Review of a nanobody designed against a Burkholderiales dehydratase

The starting design is a nanobody (VHH) modelled against a dehydratase from Burkholderiales, possibly a single domain of that protein. All structures and binding outcomes here come from computation, and none has been measured. Residues are numbered sequentially along each chain, without an antibody numbering scheme.

Target sequence: MQGEMHMLYFDDVQIGLPMVSRSHALNQNDMIAFARQWDPLPIHVDPVAACDTPVNGLIASGSHLAAIYALLSNDGLDPPMAGVASLRHELEILTPGRPGDVLTLTVTCLEKRPSGSKPDRGLVTMLSELNNQNGATVMRIRSLNMLYRRPGSAS

Starting nanobody: QVQLVESGGGLVQPGGSLRLSCAASGIISNIVFMGWYRQAPGKQRELVARSLRNGNTYYADSVKGRFTISRDNDKSTVYLQMNSLKPEDTAVYYCNIRRVNLEKERFEDSWGQGTQVTVSS

Co-folded model of the target and the binder:
Amino acid sequence: MQGEMHMLYFDDVQIGLPMVSRSHALNQNDMIAFARQWDPLPIHVDPVAACDTPVNGLIASGSHLAAIYALLSNDGLDPPMAGVASLRHELEILTPGRPGDVLTLTVTCLEKRPSGSKPDRGLVTMLSELNNQNGATVMRIRSLNMLYRRPGSAS
Amino acid sequence: QVQLVESGGGLVQPGGSLRLSCAASGIISNIVFMGWYRQAPGKQRELVARSLRNGNTYYADSVKGRFTISRDNDKSTVYLQMNSLKPEDTAVYYCNIRRVNLEKERFEDSWGQGTQVTVSS
């Protein structure tokens, strides 16, 4: 039996009201497995070779960090957002992700507007930061997302 | 423009208790969370506890069940009740507030100067 899930719809989003995700642990084996498939640079796959580089040790692929951002923004918030689609992401990596890091996403809405052509949805511009256990910002994201409106609401 | 002042630190024996306070002054708006970090000598700063705007709290595993974070929103004060203190809790404790700055489109952190907690017999 599956209970009815409470969702955050376009109508519920408030500019400046923040959300914080559950944590995500970044471990070495997952970092290497991801990078071997998607971004097989030595700094992402080989802990020994990575020590002879300016990053001085294994770091997560930037694409892996983007995947974690997607995971936490879509499945790590409570309540989850009633997403239609993500239309744009502007990502900036500020601090490397390293084995043992514990990452948390903070999200807020910067702007929102109803869709001009689709009465059942609206557009939100979101500011997100992925932070590690030390409080450092690993990734900053500005995104444009489309969310459903609450069923039965007027547009 | 937000200033944070911690108090309540000190020397205590193992098993003892302390209550840290952090008073915030200035304009406090668009709060994401208020919380506590700590830094022991030779170690990186680590999160201890957070109180989110929605009332949810987070605790580091090493302090769960022993520490309790609370807020007094009318006075812009956050507290950390620390019970069953251990020598490994010895650190400088820092108050932290994260806010969102809508004009700059940034999250902004404010930090206190820290208060020393020492747990030894």
């Amino acid at each position: 039996m599956q209970g009815e899930m409470h969702m955050l719809y376009f109508d519920d989003v408030q500019i400046g009201l923040p959300m914080v995700s559950r944590s995500h642990a970044l471990n070495q084996n997952d970092m290497i497995a991801f990078a071997r498939q998607w971004d097989p640079l030595p700094i992402h796959v080989d802990p020994v070779a990575a020590c002879d580089t300016p990053v001085n040790g294994l770091i997560a692929s930037g694409s892996h960090l983007a995947a974690i951002y997607a995971l936490l923004s879509n499945d790590g918030l409570d309540p989850p957002m009633a997403g239609v689609a993500s239309l744009r992401h502007e990502l900036e990596i500020l601090t490397p992700g390293r084995p043992g890091d514990v990452l948390t996403l903070t999200v807020t809405c910067l702007e929102k507007r109803p869709s001009g052509s689709k009465p059942d949805r609206g557009l939100v511009t979101m500011l997100s930061e992925l932070n590690n256990q030390n409080g450092a910002t690993v990734m900053r994201i500005r995104s444009l997302n489309m969310l459903y409106r609450r069923p039965g609401s007027a547009s | 423009q937000v200033q944070l002042v911690e108090s309540g630190g000190g020397l205590v024996q193992p098993g003892g208790s302390l209550r840290l306070s952090c008073a915030a002054s200035g304009i406090i708006s668009n709060i994401v969370f208020m919380g506590w970090y700590r830094q022991a000598p030779g170690k990186q700063r680590e999160l201890v506890a957070r109180s989110l705007r929605n009332g949810n709290t987070y605790y580091a595993d090493s302090v769960k069940g022993r520490f309790t974070i609370s807020r007094d929103n009318d006075k812009s004060t956050v507290y950390l009740q620390m019970n069953s203190l251990k020598p490994e809790d010895t650190a400088v404790y820092y108050c932290n507030i994260r806010r969102v700055n809508l004009e700059k489109e940034r999250f902004e952190d404010s930090w206190g100067q820290g208060t020393q907690v020492t747990v030894s017999s």

The nanobody lays CDR3 across the target's β-strands. There its Phe107 rests on target residues Thr106 to Thr108 and Leu127 to Glu129, its Val100 on Thr108, and its Leu102 on the loop at Ile15 and Gly16. Binder Glu105 forms a salt bridge with target Arg142, binder Arg106 lies against the like-charged target Arg140, and binder Arg98 hydrogen-bonds to target Asn131. CDR1 and CDR2 reach target Leu17, Pro18 and Val20, while the framework meets target Asn134 and Gly135. Every change is made in the nanobody and judged against the current lead, initially this design.

Step 1. For p.Ile31Val + p.Val100Phe, predicted binding holds steady. CDR1 residue 31 only grazes target Pro18 in either form. In CDR3, the larger Phe100 keeps target Thr108 and also reaches Gly16, Leu110 and Leu127. However, the pose shifts, and binder Arg106 leaves target Arg140 as new hydrogen bonds form elsewhere. Gains and losses may cancel, and neither change is kept.

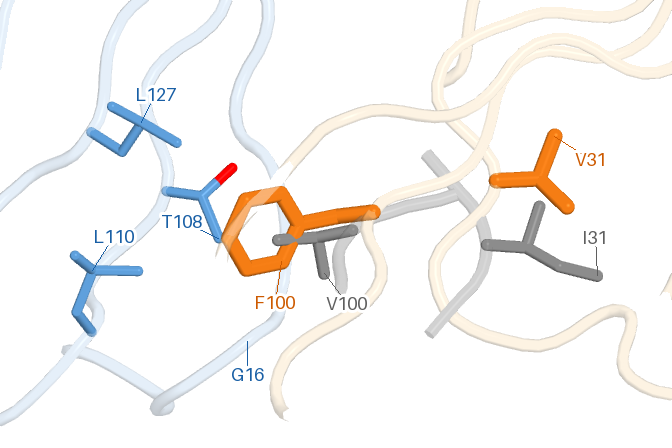
Close-up of p.Val100Phe and p.Ile31Val with target Gly16, Thr108, Leu110 and Leu127, showing old side chains in gray, new ones in orange and target residues in blue. Throughout, dashed lines are the polar contacts of just the one model drawn; the text goes by what most predictions agree on, which may be fewer bonds.

Step 2. The p.Ile31Val + p.Lys104Arg variant looks, in the model, like a better binder than the current lead. Val31 still just brushes target Pro18, and CDR3 residue 104 keeps its positive charge without settling on the target. The backbone of framework Arg45 gains a hydrogen bond to target Asn134, but the changed residues' own contacts do not explain the improvement. Both changes carry forward.

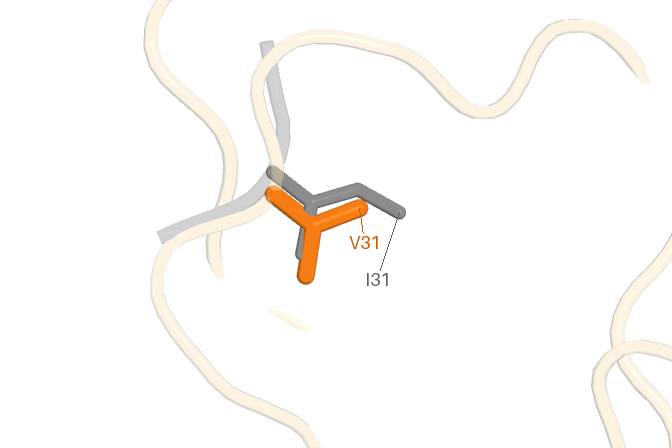
Close-up of p.Ile31Val, with no target residue near enough to be drawn.

Step 3. Comparing p.Tyr58Trp + p.Phe107His with the current lead gives the lead a large predicted advantage. The variant cannot be placed reliably on the target. CDR2 Tyr58 in the lead only skims target Ser23, whereas Phe107 covers the strands around target Thr106 and Leu127. A smaller, more polar histidine may fill that site poorly, though the bulky tryptophan could also contribute. Both are dropped.

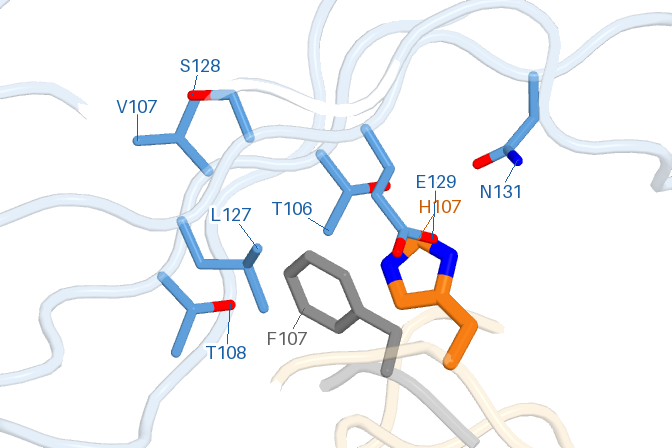
Close-up of p.Phe107His with target Thr106, Thr108, Leu127 and Glu129.

Step 4. Following p.Arg98Phe + p.Leu102Ile, the modelled complex is far less stable. No dependable pose emerges. In the lead, binder Arg98 makes a salt bridge with target Glu129 and a hydrogen bond to Asn131, neither of which a phenyl ring can supply. Isoleucine branches closer to the backbone than leucine and may fit less well against target Ile15 and Gly16. The two effects cannot be separated, and the lead stands.

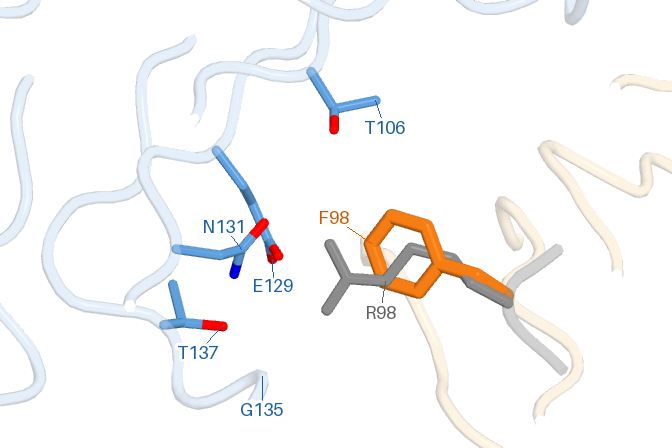
Close-up of p.Arg98Phe with target Thr106, Glu129 and Asn131.

Step 5. Versus the current lead, p.Tyr58Phe + p.Glu103Arg is predicted to be the stronger binder. Without the hydroxyl, binder residue 58 goes from a glancing contact with target Ser23 to packing against Val102 and Gln133. CDR3 residue 103 reverses its charge but has no lasting contact either way. The framework also trades contacts, with Leu47 now resting on target Asn134. The new packing may help, although a longer-range charge effect is possible too. This becomes the lead.

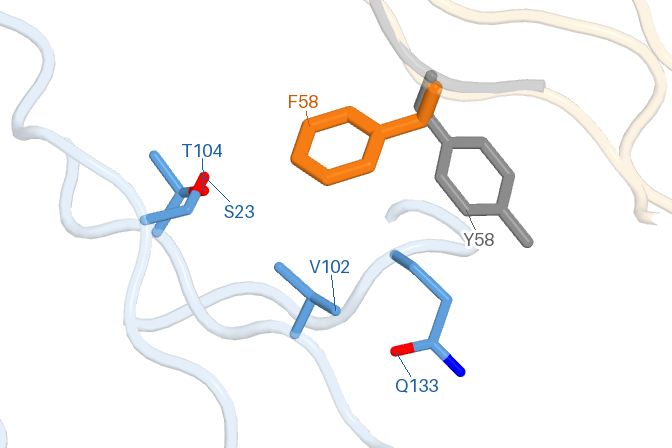
Close-up of p.Tyr58Phe, with the designs superimposed, beside target Ser23, Val102, Thr104 and Gln133.

Step 6. The computed affinity of p.Ser29Tyr + p.Leu102His + p.Glu105Arg comes out far behind the lead's. The model finds no convincing placement. Ser29 in CDR1 is peripheral in the lead, but binder Leu102 lies against target Ile15, Gly16 and Leu110, a largely nonpolar patch that may suit histidine poorly. Replacing Glu105 with arginine removes the salt bridge to target Arg142 and would put like charges together. Either could account for the loss, and nothing is kept.

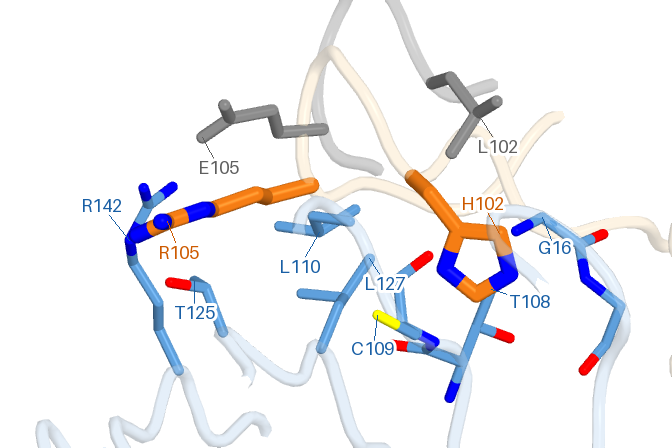
Close-up of p.Leu102His and p.Glu105Arg, with the designs superimposed, beside target Gly16, Leu110 and Arg142.

Step 7. For p.Asn30Gly + p.Val31Ile + p.Phe58Gln, predicted binding is higher. Both CDR1 positions stay at the fringe near target Pro18, with residue 31 back to its original isoleucine. Binder Gln58 gives up the ring's packing and only lightly meets target Ser23 and Thr104, while Arg50 and Leu52 in CDR2 lose contacts too. The contacts therefore do not explain the gain, though glycine might let CDR1 relax. All three changes enter the lead.

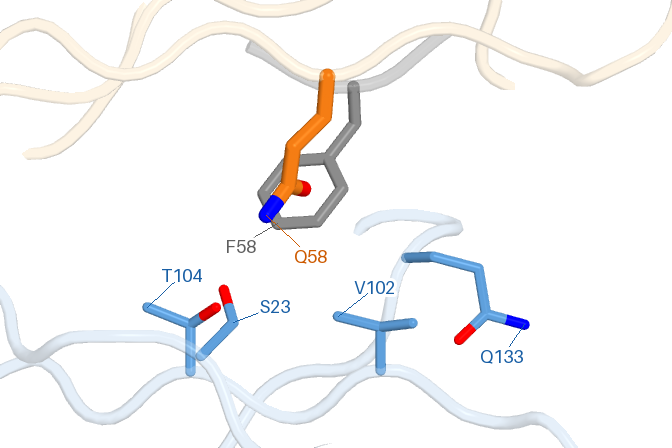
Close-up of p.Phe58Gln with target Ser23, Val102, Thr104 and Gln133.

Step 8. The p.Gln58Lys + p.Arg98Gly variant looks like a much worse binder in the prediction. Its position on the target is unresolved. Binder Gln58 has little contact to lose, while Arg98 in this lead hydrogen-bonds to the backbone of target Gly135. Glycine removes that side chain and may loosen the base of CDR3, but a penalty from lysine cannot be excluded. The lead is unchanged.

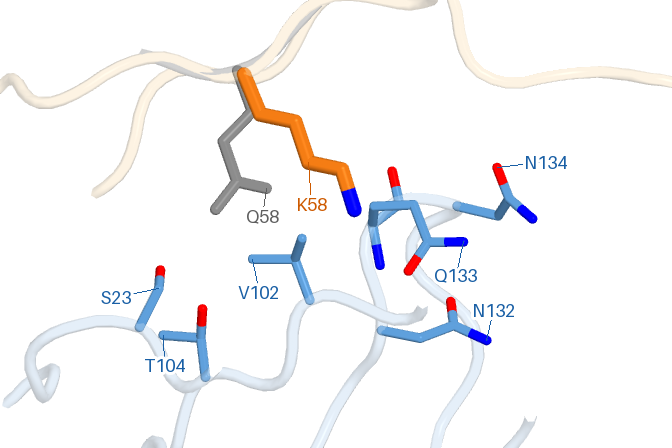
Close-up of p.Gln58Lys, with the designs superimposed, beside target Ser23, Thr104 and Gln133.

Step 9. Between p.Asn54Thr + p.Gln58Met and the current lead, the predicted advantage goes to the lead. Asn54 in CDR2 sits against target Val20 and hydrogen-bonds to the backbone of Ser21, and the shorter threonine does neither. Binder Met58 only grazes target Thr104, and binder Arg53 lets go of target Pro18. A looser CDR2 grip on this loop plausibly outweighs the new framework contacts. Neither change is retained.

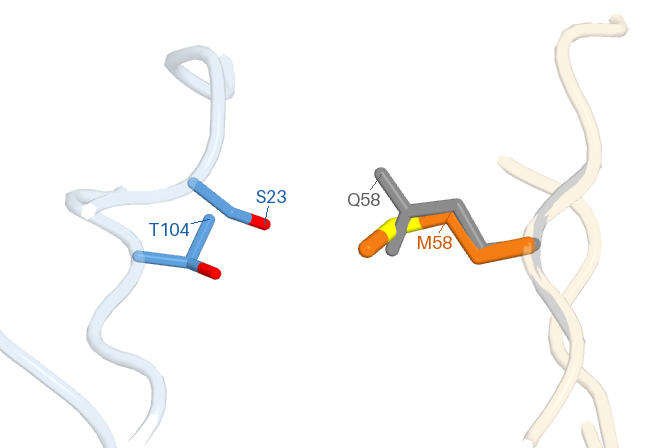
Close-up of p.Gln58Met, with the designs superimposed, beside target Ser23 and Thr104.

Step 10. With p.Arg50Thr + p.Leu102Ser + p.Arg106Trp, the complex is expected to be far less stable. There is no trustworthy pose to inspect. In the lead, binder Arg50 hydrogen-bonds to target Asn131 and the backbone of Asn132, Leu102 covers the patch at target Ile15 and Leu110, and Arg106 rests on target Arg140. Threonine and serine are probably too short for their predecessors' roles, and any relief of charge repulsion by tryptophan fails to compensate. All are discarded.

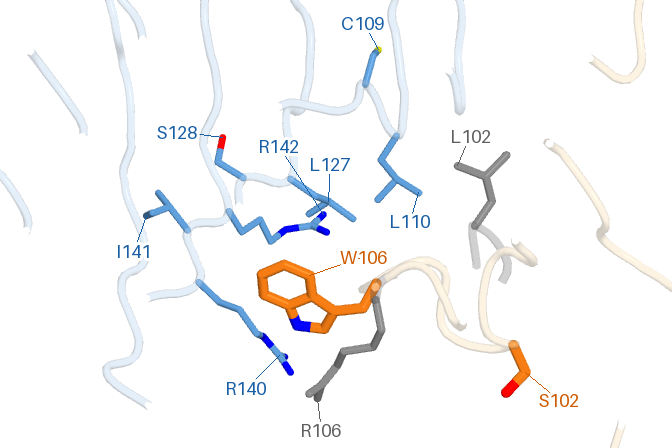
Close-up of p.Arg106Trp and p.Leu102Ser with target Leu110, Leu127, Arg140 and Arg142.

Step 11. Against the current lead, p.Val100Phe + p.Leu102Val is probably the weaker binder, by prediction. Binder Phe100 extends its packing to target Pro18 and Leu110, but the shorter binder Val102 keeps only target Gly16, losing Ile15 and Leu110. As in step 1, binder Arg106 stops packing on target Arg140. Extra bulk at 100 apparently does not replace leucine's reach at 102, and the lead stays.

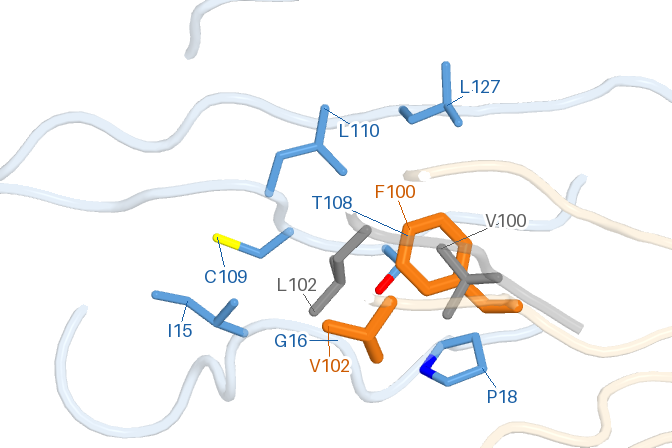
Close-up of p.Val100Phe and p.Leu102Val with target Ile15, Gly16, Pro18, Thr108 and Leu110.

Step 12. The modelled affinity of p.Leu102Arg + p.Arg106Val + p.Phe107Tyr falls far behind the lead's. Binder Arg102 retains only target Gly16, and binder Val106 leaves target Arg140 for a faint contact with Leu127. Binder Tyr107 keeps most of the ring's packing and adds hydrogen bonds to target Thr108 and the backbones of Thr108 and Leu127. The contacts suggest that the cost lies at 102 and 106, although no change is isolated. The set is dropped.

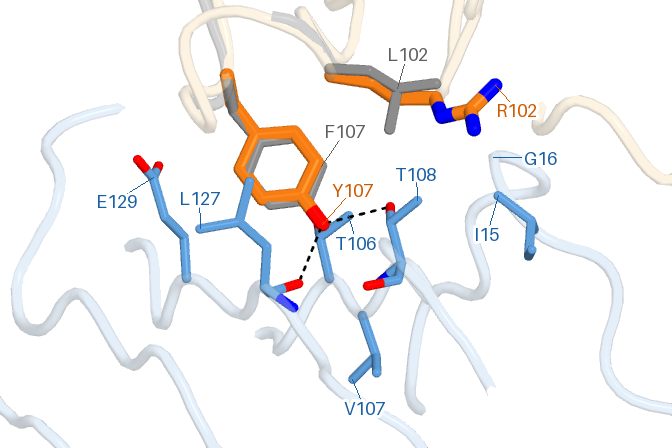
Close-up of p.Phe107Tyr and p.Leu102Arg with target Ile15, Gly16, Thr106, Thr108 and Leu127.

Step 13. For p.Gly30Gln + p.Leu102Lys, computed binding is lower. Binder Gln30 has no persistent contact, and Lys102 merely brushes target Ile15 where leucine covered the whole patch. The pose moves, gaining hydrogen bonds from binder Gln58 and Arg98 but losing CDR2 contacts with target Pro18 and Val20. A charged side chain again seems a poor substitute at 102. The lead remains.

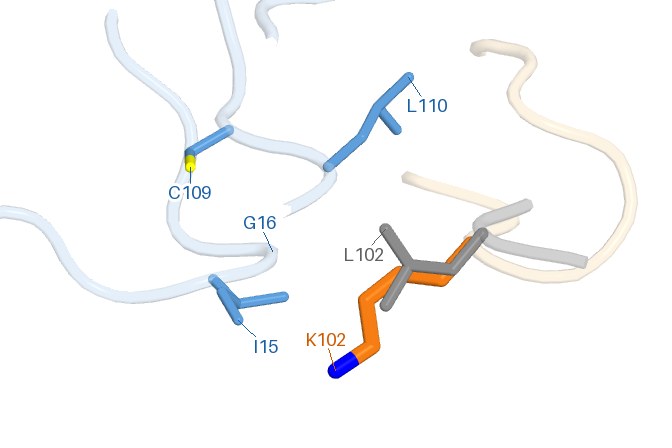
Close-up of p.Leu102Lys with target Ile15, Gly16 and Leu110.

Step 14. The p.Gln58Arg + p.Arg98Thr + p.Phe107Tyr variant is modelled as a better binder than the current lead. The long binder Arg58 hydrogen-bonds to target Ser23 and Thr104 and lies along Gln133. Binder Tyr107 preserves most of the aromatic packing while hydrogen-bonding to target Thr106, Thr108 and the backbones of Thr108 and Leu127. Binder Thr98 makes no stable contact, so arginine is dispensable there in this setting, and binder Phe33 now packs against target Thr106 and Asn131. The new polar contacts are a likely source of the gain, but credit belongs to the set, which becomes the lead.

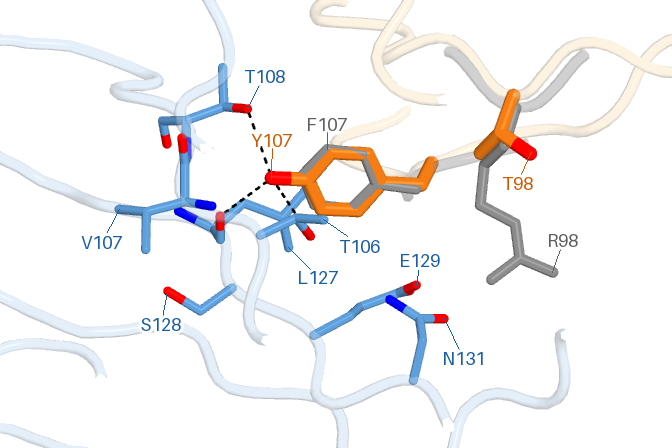
Close-up of p.Phe107Tyr and p.Arg98Thr with target Thr106, Thr108, Leu127, Glu129 and Asn131.

Step 15. Setting p.Arg50His + p.Arg106Tyr + p.Tyr107Val against the current lead gives the lead a wide predicted advantage. The variant has no well-defined pose. Binder Arg50 by now only skims target Gly135, so the larger losses appear to be in CDR3. Valine at 107 can supply neither the ring nor the hydroxyl that engage the target strands, and the arginine facing target Arg140 is gone too. None is kept.

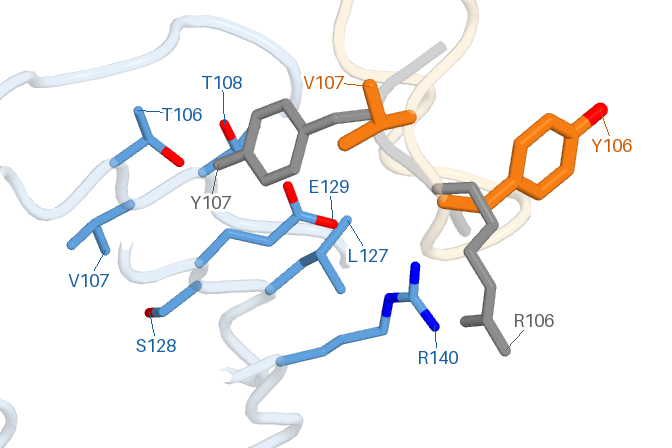
Close-up of p.Tyr107Val and p.Arg106Tyr, with the designs superimposed, beside target Thr106, Thr108, Leu127 and Arg140.

Step 16. After p.Leu102Arg + p.Arg106Pro, the predicted complex is much less stable. The model cannot settle on a binding mode. Arginine at 102 would bring charge to the nonpolar patch at target Ile15 and Leu110. Proline at 106 could not reach target Arg140 as arginine does, and may also distort the backbone beside binder Tyr107. Both are dropped.

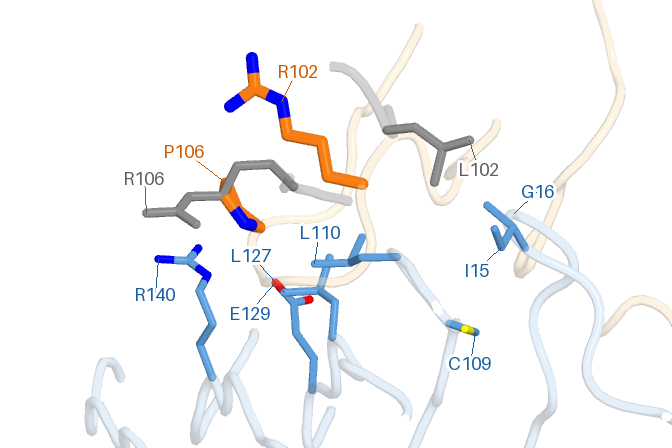
Close-up of p.Leu102Arg and p.Arg106Pro, with the designs superimposed, beside target Ile15, Leu110 and Arg140.

Step 17. Relative to the current lead, p.Arg50Tyr + p.Leu52Glu + p.Arg106Asn is predicted to be by far the weaker binder. Again no reliable pose results. Binder Arg50 has little direct contact to lose, but glutamate at 52 would set a charge where leucine meets target Val20. Binder Arg106 is also replaced, and its packing on target Arg140 may be worth more than the repulsion costs, since arginine side chains can stack. The lead is retained.

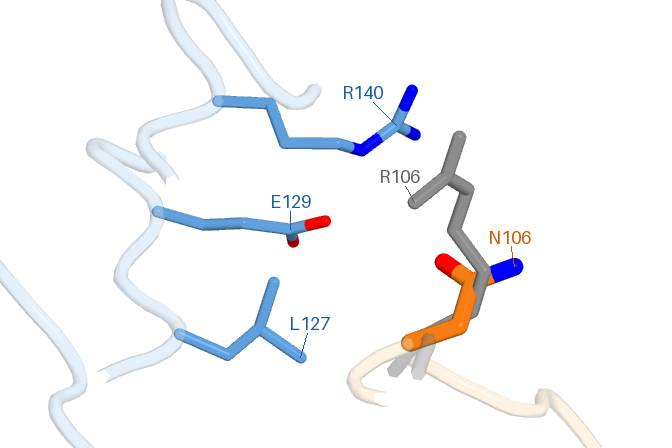
Close-up of p.Arg106Asn, with the designs superimposed, beside target Leu127, Glu129 and Arg140.

The best design overall is the one from step 14. It is predicted to bind far better than the start, and its interface is modelled with confidence. Its net changes are p.Asn30Gly + p.Tyr58Arg + p.Arg98Thr + p.Glu103Arg + p.Lys104Arg + p.Phe107Tyr.

Final nanobody: QVQLVESGGGLVQPGGSLRLSCAASGIISGIVFMGWYRQAPGKQRELVARSLRNGNTRYADSVKGRFTISRDNDKSTVYLQMNSLKPEDTAVYYCNITRVNLRRERYEDSWGQGTQVTVSS

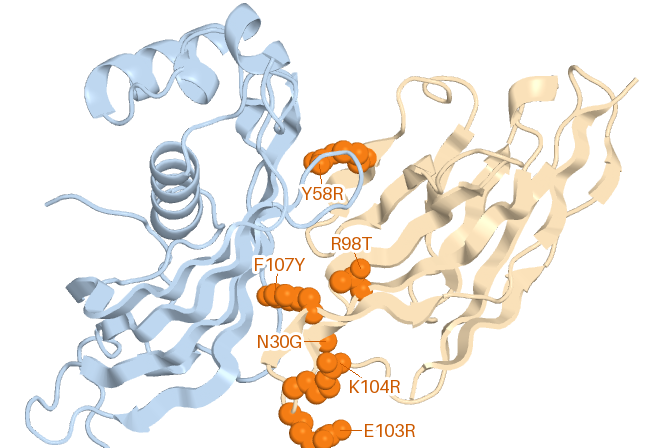
The whole final complex, with the target in pale blue, the binder in pale orange and side chains that differ from the start as orange spheres.

Every step combines changes, so this target's preferences are inferred from patterns. The predictions favor a six-membered aromatic ring at binder position 107, over target Thr106, Thr108 and Leu127 to Glu129, with tyrosine adding hydrogen bonds. They favor leucine at 102 against target Ile15, Gly16 and Leu110, and valine suffices at 100. Beside these, they support keeping binder Glu105 opposite target Arg142 and binder Arg106 against target Arg140, despite the latter pair's like charges.

In CDR2, the predictions favor nonpolar Leu52 on target Val20, with binder Arg53 and Asn54 hydrogen-bonding to the backbone of target Pro18 and Ser21. Binder position 58 accepts several side chains, and arginine there reaches target Ser23 and Thr104. Binder position 98 needs no direct contact, though variants with phenylalanine or glycine there fare badly.

The predictions argue against histidine or valine at binder position 107 and against charged, polar or β-branched residues at 102. They also discourage replacing binder Arg106 or Arg50, since every variant that does so is modelled to bind far more weakly, even when Arg50 itself makes little contact.